Biochemist: What is the target, and where does the binder sit?

Structural biologist: It is a GNAT family acetyltransferase from Bifidobacterium commune, possibly just one domain of the protein. The binder, an 85-residue minibinder, lays its third and fourth helices against a helix and neighbouring loop of the target, while its tail reaches along the target's strands.

Biochemist: The target sequence is: MIVLFNDLELQWALKNATDLDRRLFGDQAWGYEVMSHEVMDTSRTYIADITESEKAMNVDNERDDNQPNVQSLEMYDSQRLIMRGYAGIWIGDGKAEIMTVGVDNNYRRQGIAGRMLDWLINYARINDVGRISLEVLADNQTAQQLYHSRGFEDIGLLSNYYASQGKDCIKMVLDLKEHIMGFSAKGIRMEQQ

The starting binder is: SEDEALLEFVRELVAENKVDEVIEVMEYLIERLENGKSVDSEVGEEILRFLKDRLKSEEDKELYHTFVELLRRERKGYFGRSDDQ

Computed backbone of the complex, before any changes:
């Protein structure tokens, strides 16, 4: 299920997001301090997809004697929860940017990224956002297809943006507001700006 | 590796509580990031963890936030894994 990081025990959410981010991005992972800064910034909203651990349920049945682990039964007990994915959005001045989307390799192909993206798009709509932008690697066809399926359109190529990465990325946008005839910015091309 | 050597150097500065020297390393790494070079996330983490409660001037606090933003943006050309759905 999708929850706000604010509805989770904060240290659990930060630790699990940091650990997952490290597994997904390796030496390009944000680390705990960058993750904490992102989560604590009021212009950002972070969400997670969480589920209950089967291991925690088995532990309750396999506990020695009559000692139920009461802490494993708490609604916010980190020993019972698994983070399957996380995502973040920035909102400001009627615009938004997808900051990151990450899904655990063990839970891929279950629609988790798509559901988190749909949640963020709806969140942007209810906050009167007119346009969502993001950047995606030019060779990441799977992510591009997901964004295209939600109505994102390519608006530019960012060739070799950082030499250390050596990779091109595609800037994509989703327009959320209806176009007003005659005074739309919709006709403005990125190359002209 | 050079990243391992830099991490050890930063850890020595941290252990000796050399705040100004760690700020100088952060400034160097900001320049690297602005020139398209990479910074190992563990080096960045060590610096951020040490400095977050030790900065006094507004200029140094602004540098800290610049460093955080540059480290976050390091992978702006990357997107995390997603389902094929």
């Amino acid at each position: 299920m999708i929850v706000l990081f604010n509805d989770l025990e904060l240290q659990w959410a930060l630790k699990n997001a940091t650990d997952l981010d490290r597994r997904l991005f390796g030496d390009q992972a944000w680390g705990y301090e960058v993750m904490s800064h992102e989560v604590m910034d009021t212009s950002r909203t972070y969400i997670a997809d969480i589920t209950e651990s089967e291991k925690a349920m088995n532990v309750d049945n396999e506990r020695d004697d009559n000692q139920p682990n009461v802490q494993s039964l708490e609604m916010y007990d980190s020993q019972r929860l698994i983070m399957r994915g996380y995502a973040g959005i920035w909102i400001g001045d009627g615009k938004a940017e997808i900051m990151t989307v990450g899904v655990d390799n063990n839970y891929r192909r279950q629609g988790i990224a798509g559901r988190m993206l749909d949640w963020l798009i709806n969140y942007a709509r209810i906050n009167d956002v007119g346009r969502i932008s993001l950047e995606v690697l030019a060779d990441n066809q799977t992510a591009q297809q997901l964004y295209h399926s939600r109505g994102f359109e390519d608006i530019g190529l960012l060739s070799n943006y950082y030499a250390s990465q050596g990779k091109d990325c595609i800037k994509m946008v989703l327009d959320l507001k209806e176009h007003i005839m005659g005074f739309s910015a919709k006709g403005i091309r990125m190359e002209q700006q | 590796s050079e990243d391992e050597a830099l991490l050890e150097f930063v850890r020595e500065l941290v252990a000796e509580n050399k705040v100004d020297e760690v700020i100088e390393v952060m400034e160097y790494l900001i320049e690297r990031l602005e020139n398209g070079k990479s910074v190992d996330s563990e080096v960045g983490e060590e610096i951020l963890r040490f400095l977050k409660d030790r900065l006094k001037s507004e200029e140094d606090k602004e540098l800290y936030h610049t460093f955080v933003e540059l480290l976050r943006r390091e992978r702006k050309g990357y997107f995390g894994r997603s389902d094929d759905q």

How much of this is experimental?

Structural biologist: None. Every structure and every effect on binding is a computed guess, presumably reasonable but unmeasured. Each candidate is compared with the template, the best design so far.

Biochemist: The first candidate carries R49S and G77A. Binder R49, in helix 3, rests on target E33, and G77, in the tail, shares a backbone hydrogen bond with target L137. What is the predicted consequence?

Structural biologist: Improvement, so this becomes the template. The pose shifts: S49 only grazes target E33, and A77 bonds to the backbone of target E135. Binder K76 gains a salt bridge to target E135, and binder S41 a backbone bond to target D27. That repositioning may be the benefit, but neither substitution can take sole credit.

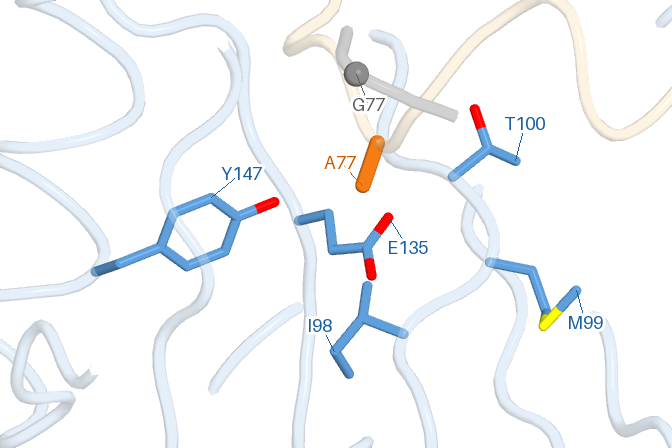
G77A near target M99, T100 and E135, with the old residue gray, the new one orange and the target's residues blue. The close-ups each come from a single predicted structure, whose polar contacts are dashed; the text follows the consensus of the predictions, so the two can differ.

Biochemist: Next come E45H and Y78M. Binder E45 hydrogen-bonds to the backbone of target Y32 and E33, while Y78 touches target F25 and shares a backbone bond with target V101. Is this candidate predicted to bind more strongly?

Structural biologist: No, it appears to bind more weakly. H45 bonds to target W30 and G31 instead, M78 touches target F25 and L137, and binder S41 loses its bond to target D27. The altered hydrogen bonding may be the cost.

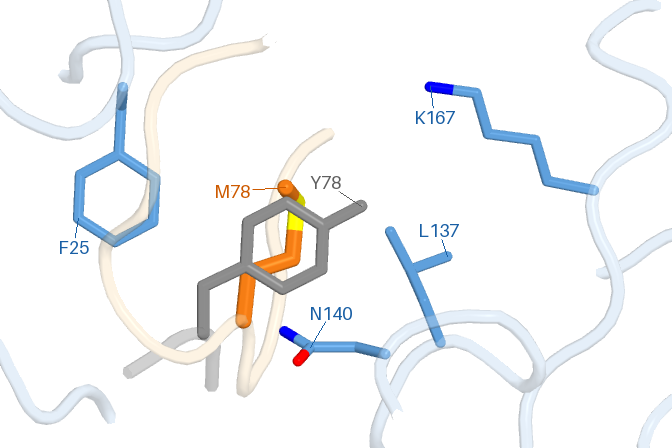
Y78M beside target F25 and L137.

Biochemist: Binder E74, in helix 4, leans on target Y162. Can E74Q out-bind the template?

Structural biologist: Yes, it is predicted to, and it is carried forward. Q74 still leans on target Y162, so the contacts don't explain the gain. Shedding a negative charge near a rather acidic site may help.

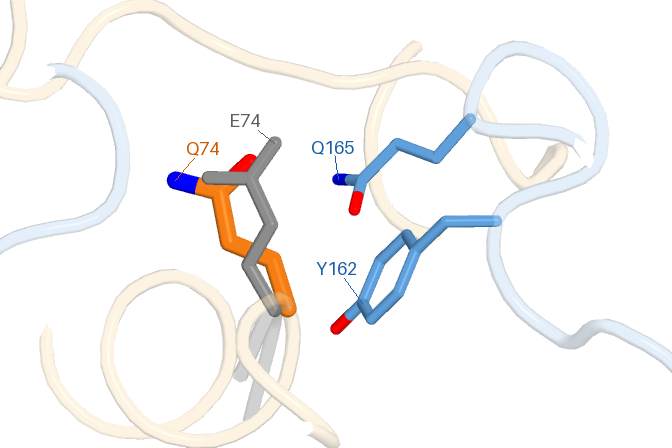
E74Q beside target Y162 and Q165.

Biochemist: Binder L71, also in helix 4, sits against target V34. Is L71V likely to hurt the interaction?

Structural biologist: No, predicted binding stays about the same, and the template keeps leucine. Valine still reaches target V34, so either hydrophobic side chain seems sufficient.

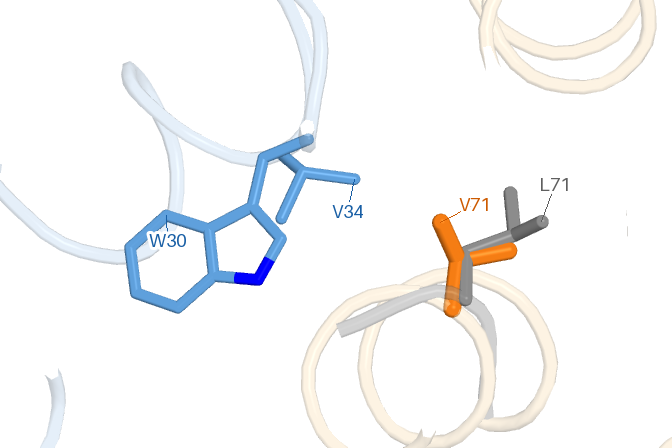
L71V beside target W30 and V34.

Biochemist: Binder A77 has no consistent partner in the current template. Describe the expected consequence of A77I.

Structural biologist: None, so alanine stays. Isoleucine only brushes target L137, probably burying too little surface to matter.

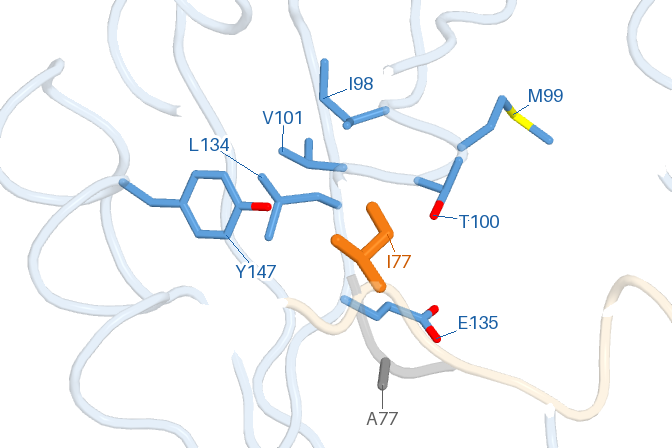
A77I near target M99, V101 and E135.

Biochemist: Now V68I with D83P. Binder V68, in helix 4, nestles against target V34 and H37, and D83, in the tail, skims target T142. Is stronger binding predicted?

Structural biologist: No, it appears comparable, and the template stands. I68 keeps the same partners, while P83 has no lasting contact. A conservative swap and the loss of a marginal contact plausibly change little.

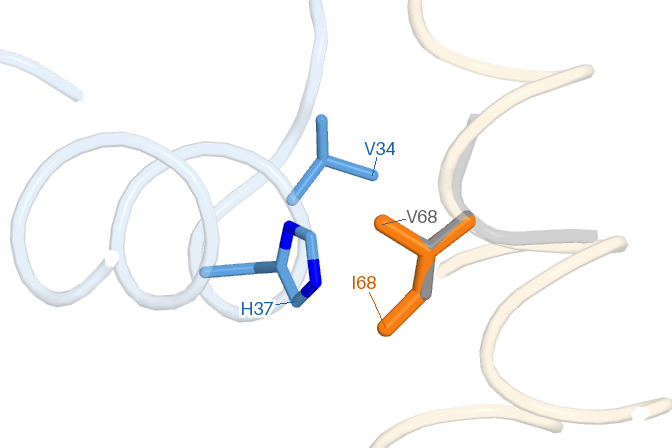
V68I beside target V34 and H37.

Biochemist: Take R72F, Q74N and F79W together. Binder R72, in helix 4, forms a salt bridge with target E38 and lies against target W30, V34 and M99. Q74 touches target Y162, and F79 target F25. Can this candidate out-bind the template?

Structural biologist: No, it is predicted to fall far short. F72 loses the salt bridge and target V34, N74 moves to target A163, and W79 lodges among target V101, L146 and Y147. The bulky rings may be awkward to accommodate despite their contacts, though no substitution is isolated.

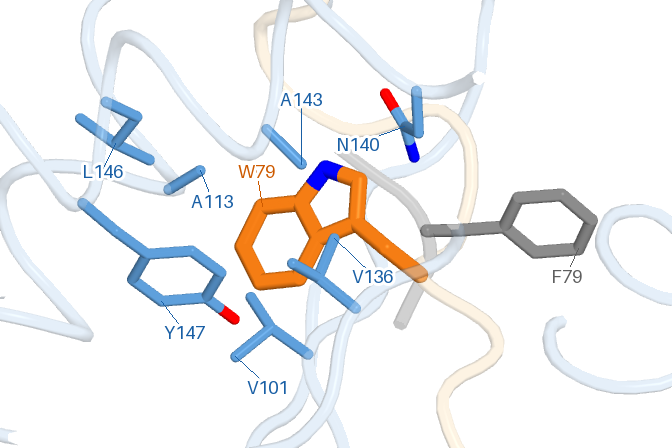
F79W among target V101, A113, L146 and Y147.

Biochemist: What about D40T, E42D and F79A? Binder D40, just before helix 3, lies near the like-charged target D27. E42 has no regular partner, and F79 touches target F25. Are these likely to hurt?

Structural biologist: No, they are predicted to help, and all enter the template. T40 rests on target D27, D42 forms a salt bridge with target R22, and binder S41 gains a hydrogen bond to the backbone of target A29. A79 makes only glancing contacts. Better charge matching is a plausible reason, but the contributions can't be separated.

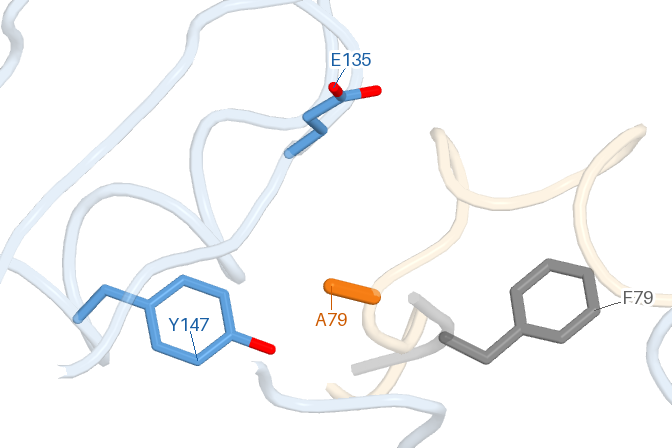
F79A near target E135 and Y147.

Biochemist: Next are S38T and K52R. Binder S38, in a loop, grazes target S164, and K52, in helix 3, pairs with target E33. A verdict on the predicted effect?

Structural biologist: None, and neither is kept. T38 settles against target A163, and R52 preserves the salt bridge, suggesting that either positive side chain serves.

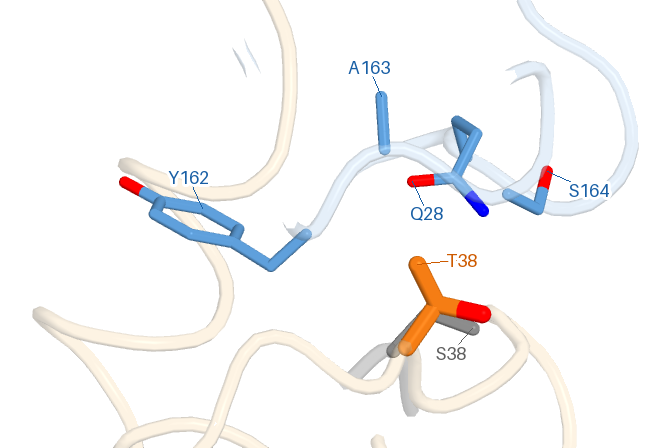
S38T beside target A163 and S164.

Biochemist: Consider E45R, R75K and A77Y. Binder E45 bonds to the backbone of target Y32 and E33. R75, just past helix 4, pairs with target D21, hydrogen-bonds to target T100 and lies against target F25, Q28 and W30. A77 skims the target around E135. Is binding predicted to strengthen?

Structural biologist: No, it appears far weaker. The binder cannot be placed reliably, so there are no new contacts to interpret. Lysine lacks arginine's flat, hydrogen-bonding guanidinium group, but the charge reversal or the bulky tyrosine could equally be responsible.

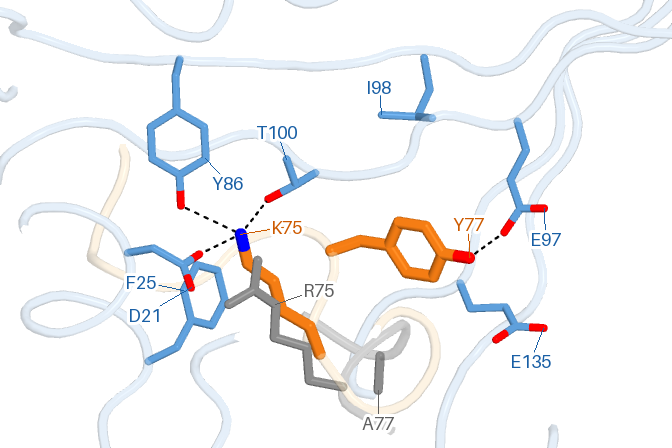
R75K and A77Y with target D21, F25, T100 and E135.

Biochemist: Then L48K, K76F and D83T. Binder L48, in helix 3, rests on target E33, K76 forms a salt bridge with target E97, and D83 touches target T142. Can this candidate beat the template?

Structural biologist: No, the prediction puts it far behind, without a trustworthy binding arrangement. Removing a positive charge beside the target's acidic strands might contribute, but the cause is unresolved.

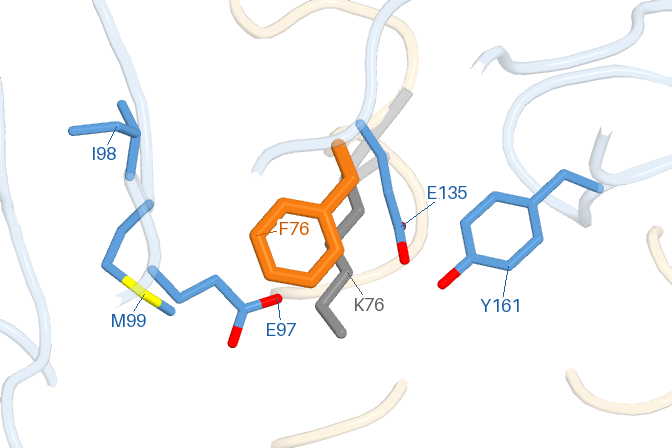
K76F with target E97, M99 and E135.

Biochemist: Now S41H, V68F and R72K. Binder S41 hydrogen-bonds to target D27 and A29, V68 meets target V34 and H37, and R72 pairs with target E38. Is the interaction likely to suffer?

Structural biologist: Yes, a large loss is predicted. H41 reaches target R22 but loses the bond to target A29. F68 keeps its partners, and K72 keeps the salt bridge but leaves target M99. Binder L71 loses target V34, and binder E69 its bridge to target R44, so the added bulk may displace helix 4.

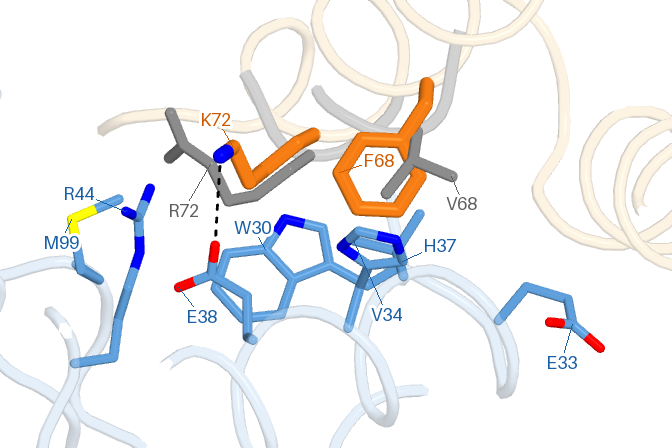
R72K and V68F beside target W30, V34, H37 and E38.

Biochemist: And R72A alone? Besides pairing with target E38, binder R72 contacts target W30, V34 and M99 and sits near the positive target R44. Give the predicted consequence.

Structural biologist: Improvement, making this the template. A72 gives up the salt bridge but keeps a backbone hydrogen bond to target W30 and still touches target W30 and E38. Binder R73 now pairs with target E97, though it too approaches target R44. My inference is that a small side chain lets the helix settle more comfortably.

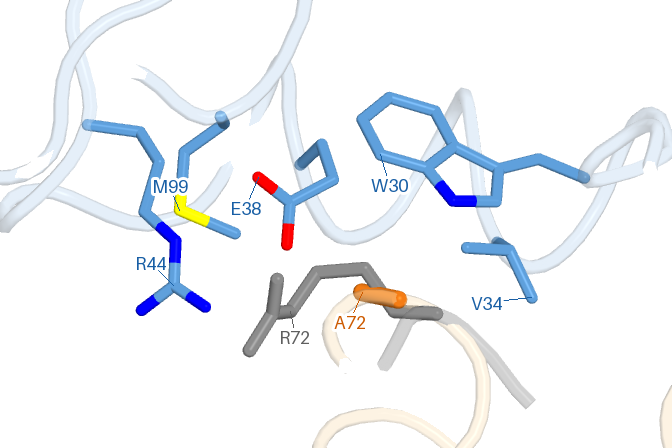
R72A beside target W30, E38 and R44.

Biochemist: Binder R75 still pairs with target D21, bonds to target Q28 and T100, and lies against target F25 and W30. Is R75Y predicted to bind more strongly?

Structural biologist: No, it appears weaker, so arginine stays. Y75 touches target Q28, A163 and Q165, abandoning the salt bridge, hydrogen bonds and aromatic neighbours. That pocket seems to suit a long, positive hydrogen-bond donor.

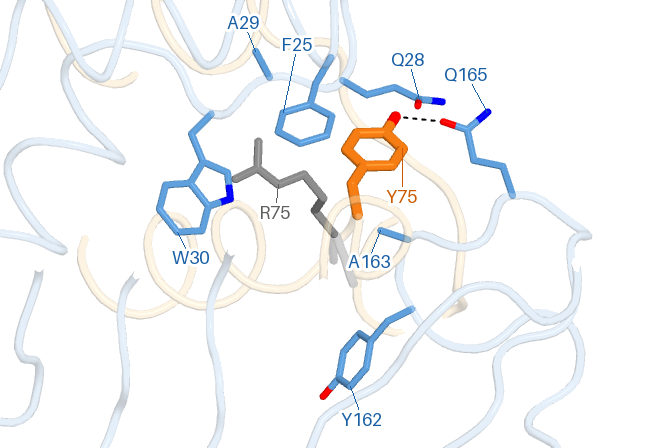
R75Y near target Q28, W30, A163 and Q165.

Biochemist: Binder Y78 leans on target F25. Can Y78L out-bind the template?

Structural biologist: No, it ties in the prediction and is not adopted. L78 keeps target F25 and adds target Q28 and L137, so an aromatic ring seems optional here.

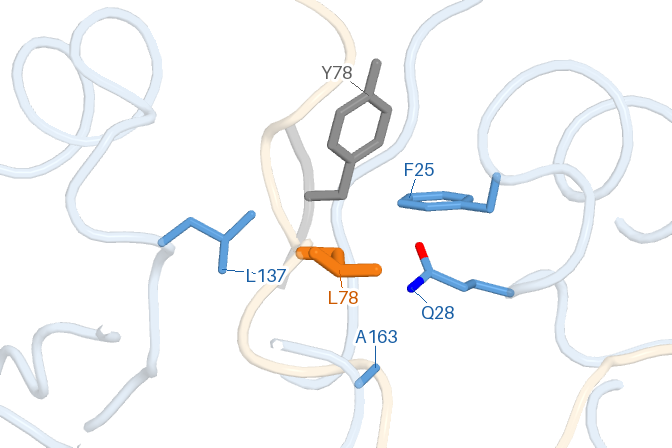
Y78L beside target F25, Q28 and L137.

Biochemist: Binder V68 still touches target V34 and H37. Would V68I alone be likely to hurt?

Structural biologist: No, the modelled interaction stays about as strong, and valine remains. I68 touches only target H37, so the extra methyl group apparently offers no net benefit.

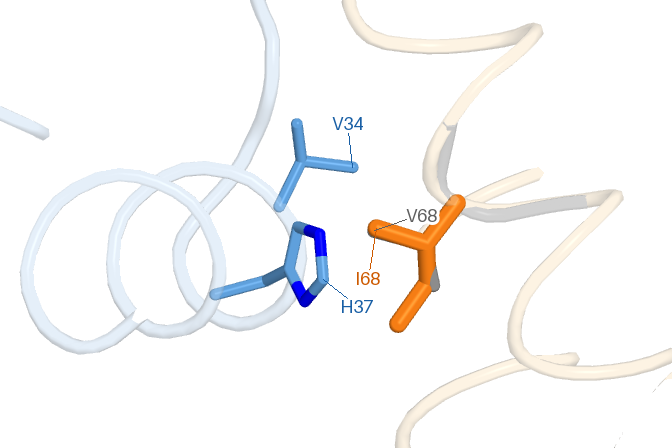
V68I next to target V34 and H37.

Biochemist: Suppose V68I is paired with D83P on this template, where V68 has those same partners and D83 forms a salt bridge with target R109. The expected consequence?

Structural biologist: None, so the template holds. I68 touches target H37, P83 rests on target T142, and binder G80 gains a backbone bond to target N140, perhaps offsetting the lost bridge.

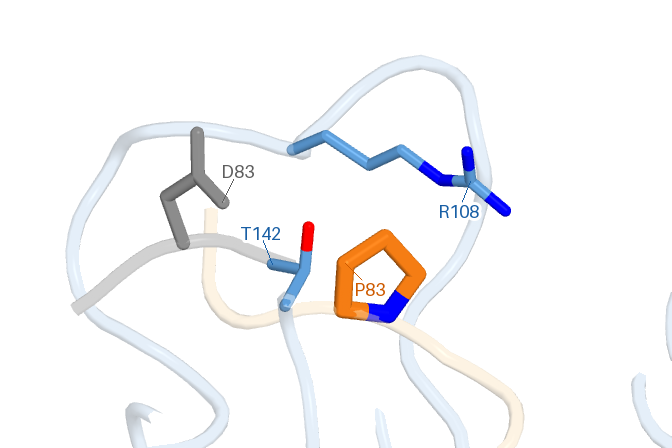
D83P near target R108 and T142.

Biochemist: Is D83P alone, replacing that partner of target R109, predicted to bind more strongly?

Structural biologist: No, it appears comparable, and aspartate stays. Here P83 lies against target L24. Its changing partners suggest a mobile tail end that contributes little.

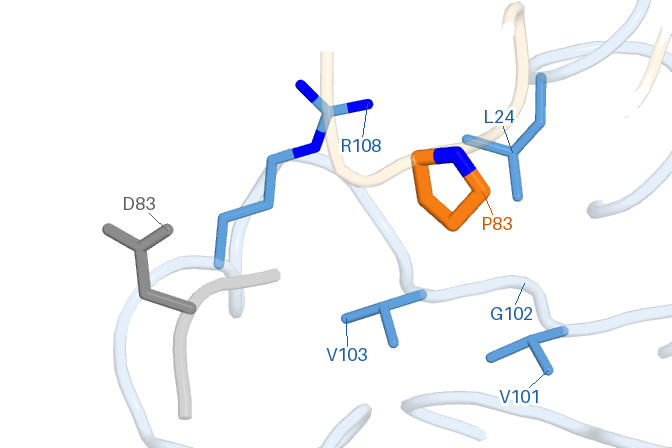
D83P near target L24 and R108.

Biochemist: Which design comes out best overall?

Structural biologist: The template carrying D40T, E42D, R49S, R72A, E74Q, G77A and F79A. It is predicted to bind far better than the start, with a confidently modelled interface.

Its sequence is: SEDEALLEFVRELVAENKVDEVIEVMEYLIERLENGKSVTSDVGEEILSFLKDRLKSEEDKELYHTFVELLARQRKAYAGRSDDQ

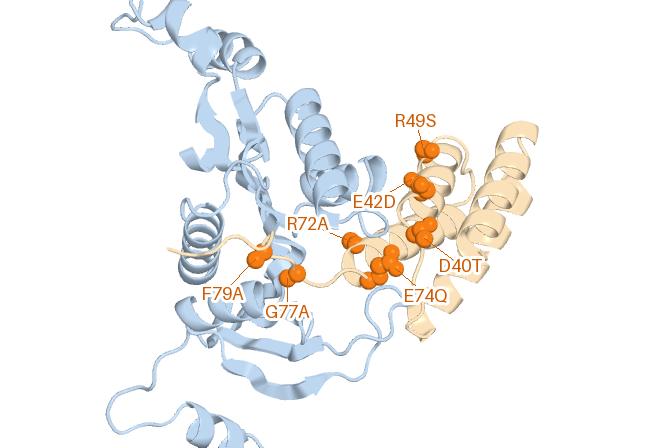
The whole final complex, with the target pale blue, the binder pale orange and side chains that differ from the start as orange spheres.

Biochemist: So what does this target want from a binder?

Structural biologist: The predictions favor arginine at binder position 75, reaching target D21 and T100 beside target F25 and W30. They prefer alanine to arginine at binder position 72 and glutamine to glutamate at 74. Single substitutions support each of these choices. Modest hydrophobic side chains suit binder positions 68 and 71, around target V34 and H37, and tyrosine or leucine at 78 covers target F25.

Less certainly, because the substitutions come in groups, they favor neutral T40, small S41 and acidic D42 on the binder, facing target D27, A29 and R22. They also support keeping binder E45 for its hydrogen bonds to the target backbone, and positive charges at binder positions 52 and 76 opposite target glutamates.

They argue against tyrosine at binder position 75, and against combinations that put large aromatic rings at 68, 72, 76, 77 or 79. At this site, filling more space does not reliably improve predicted binding.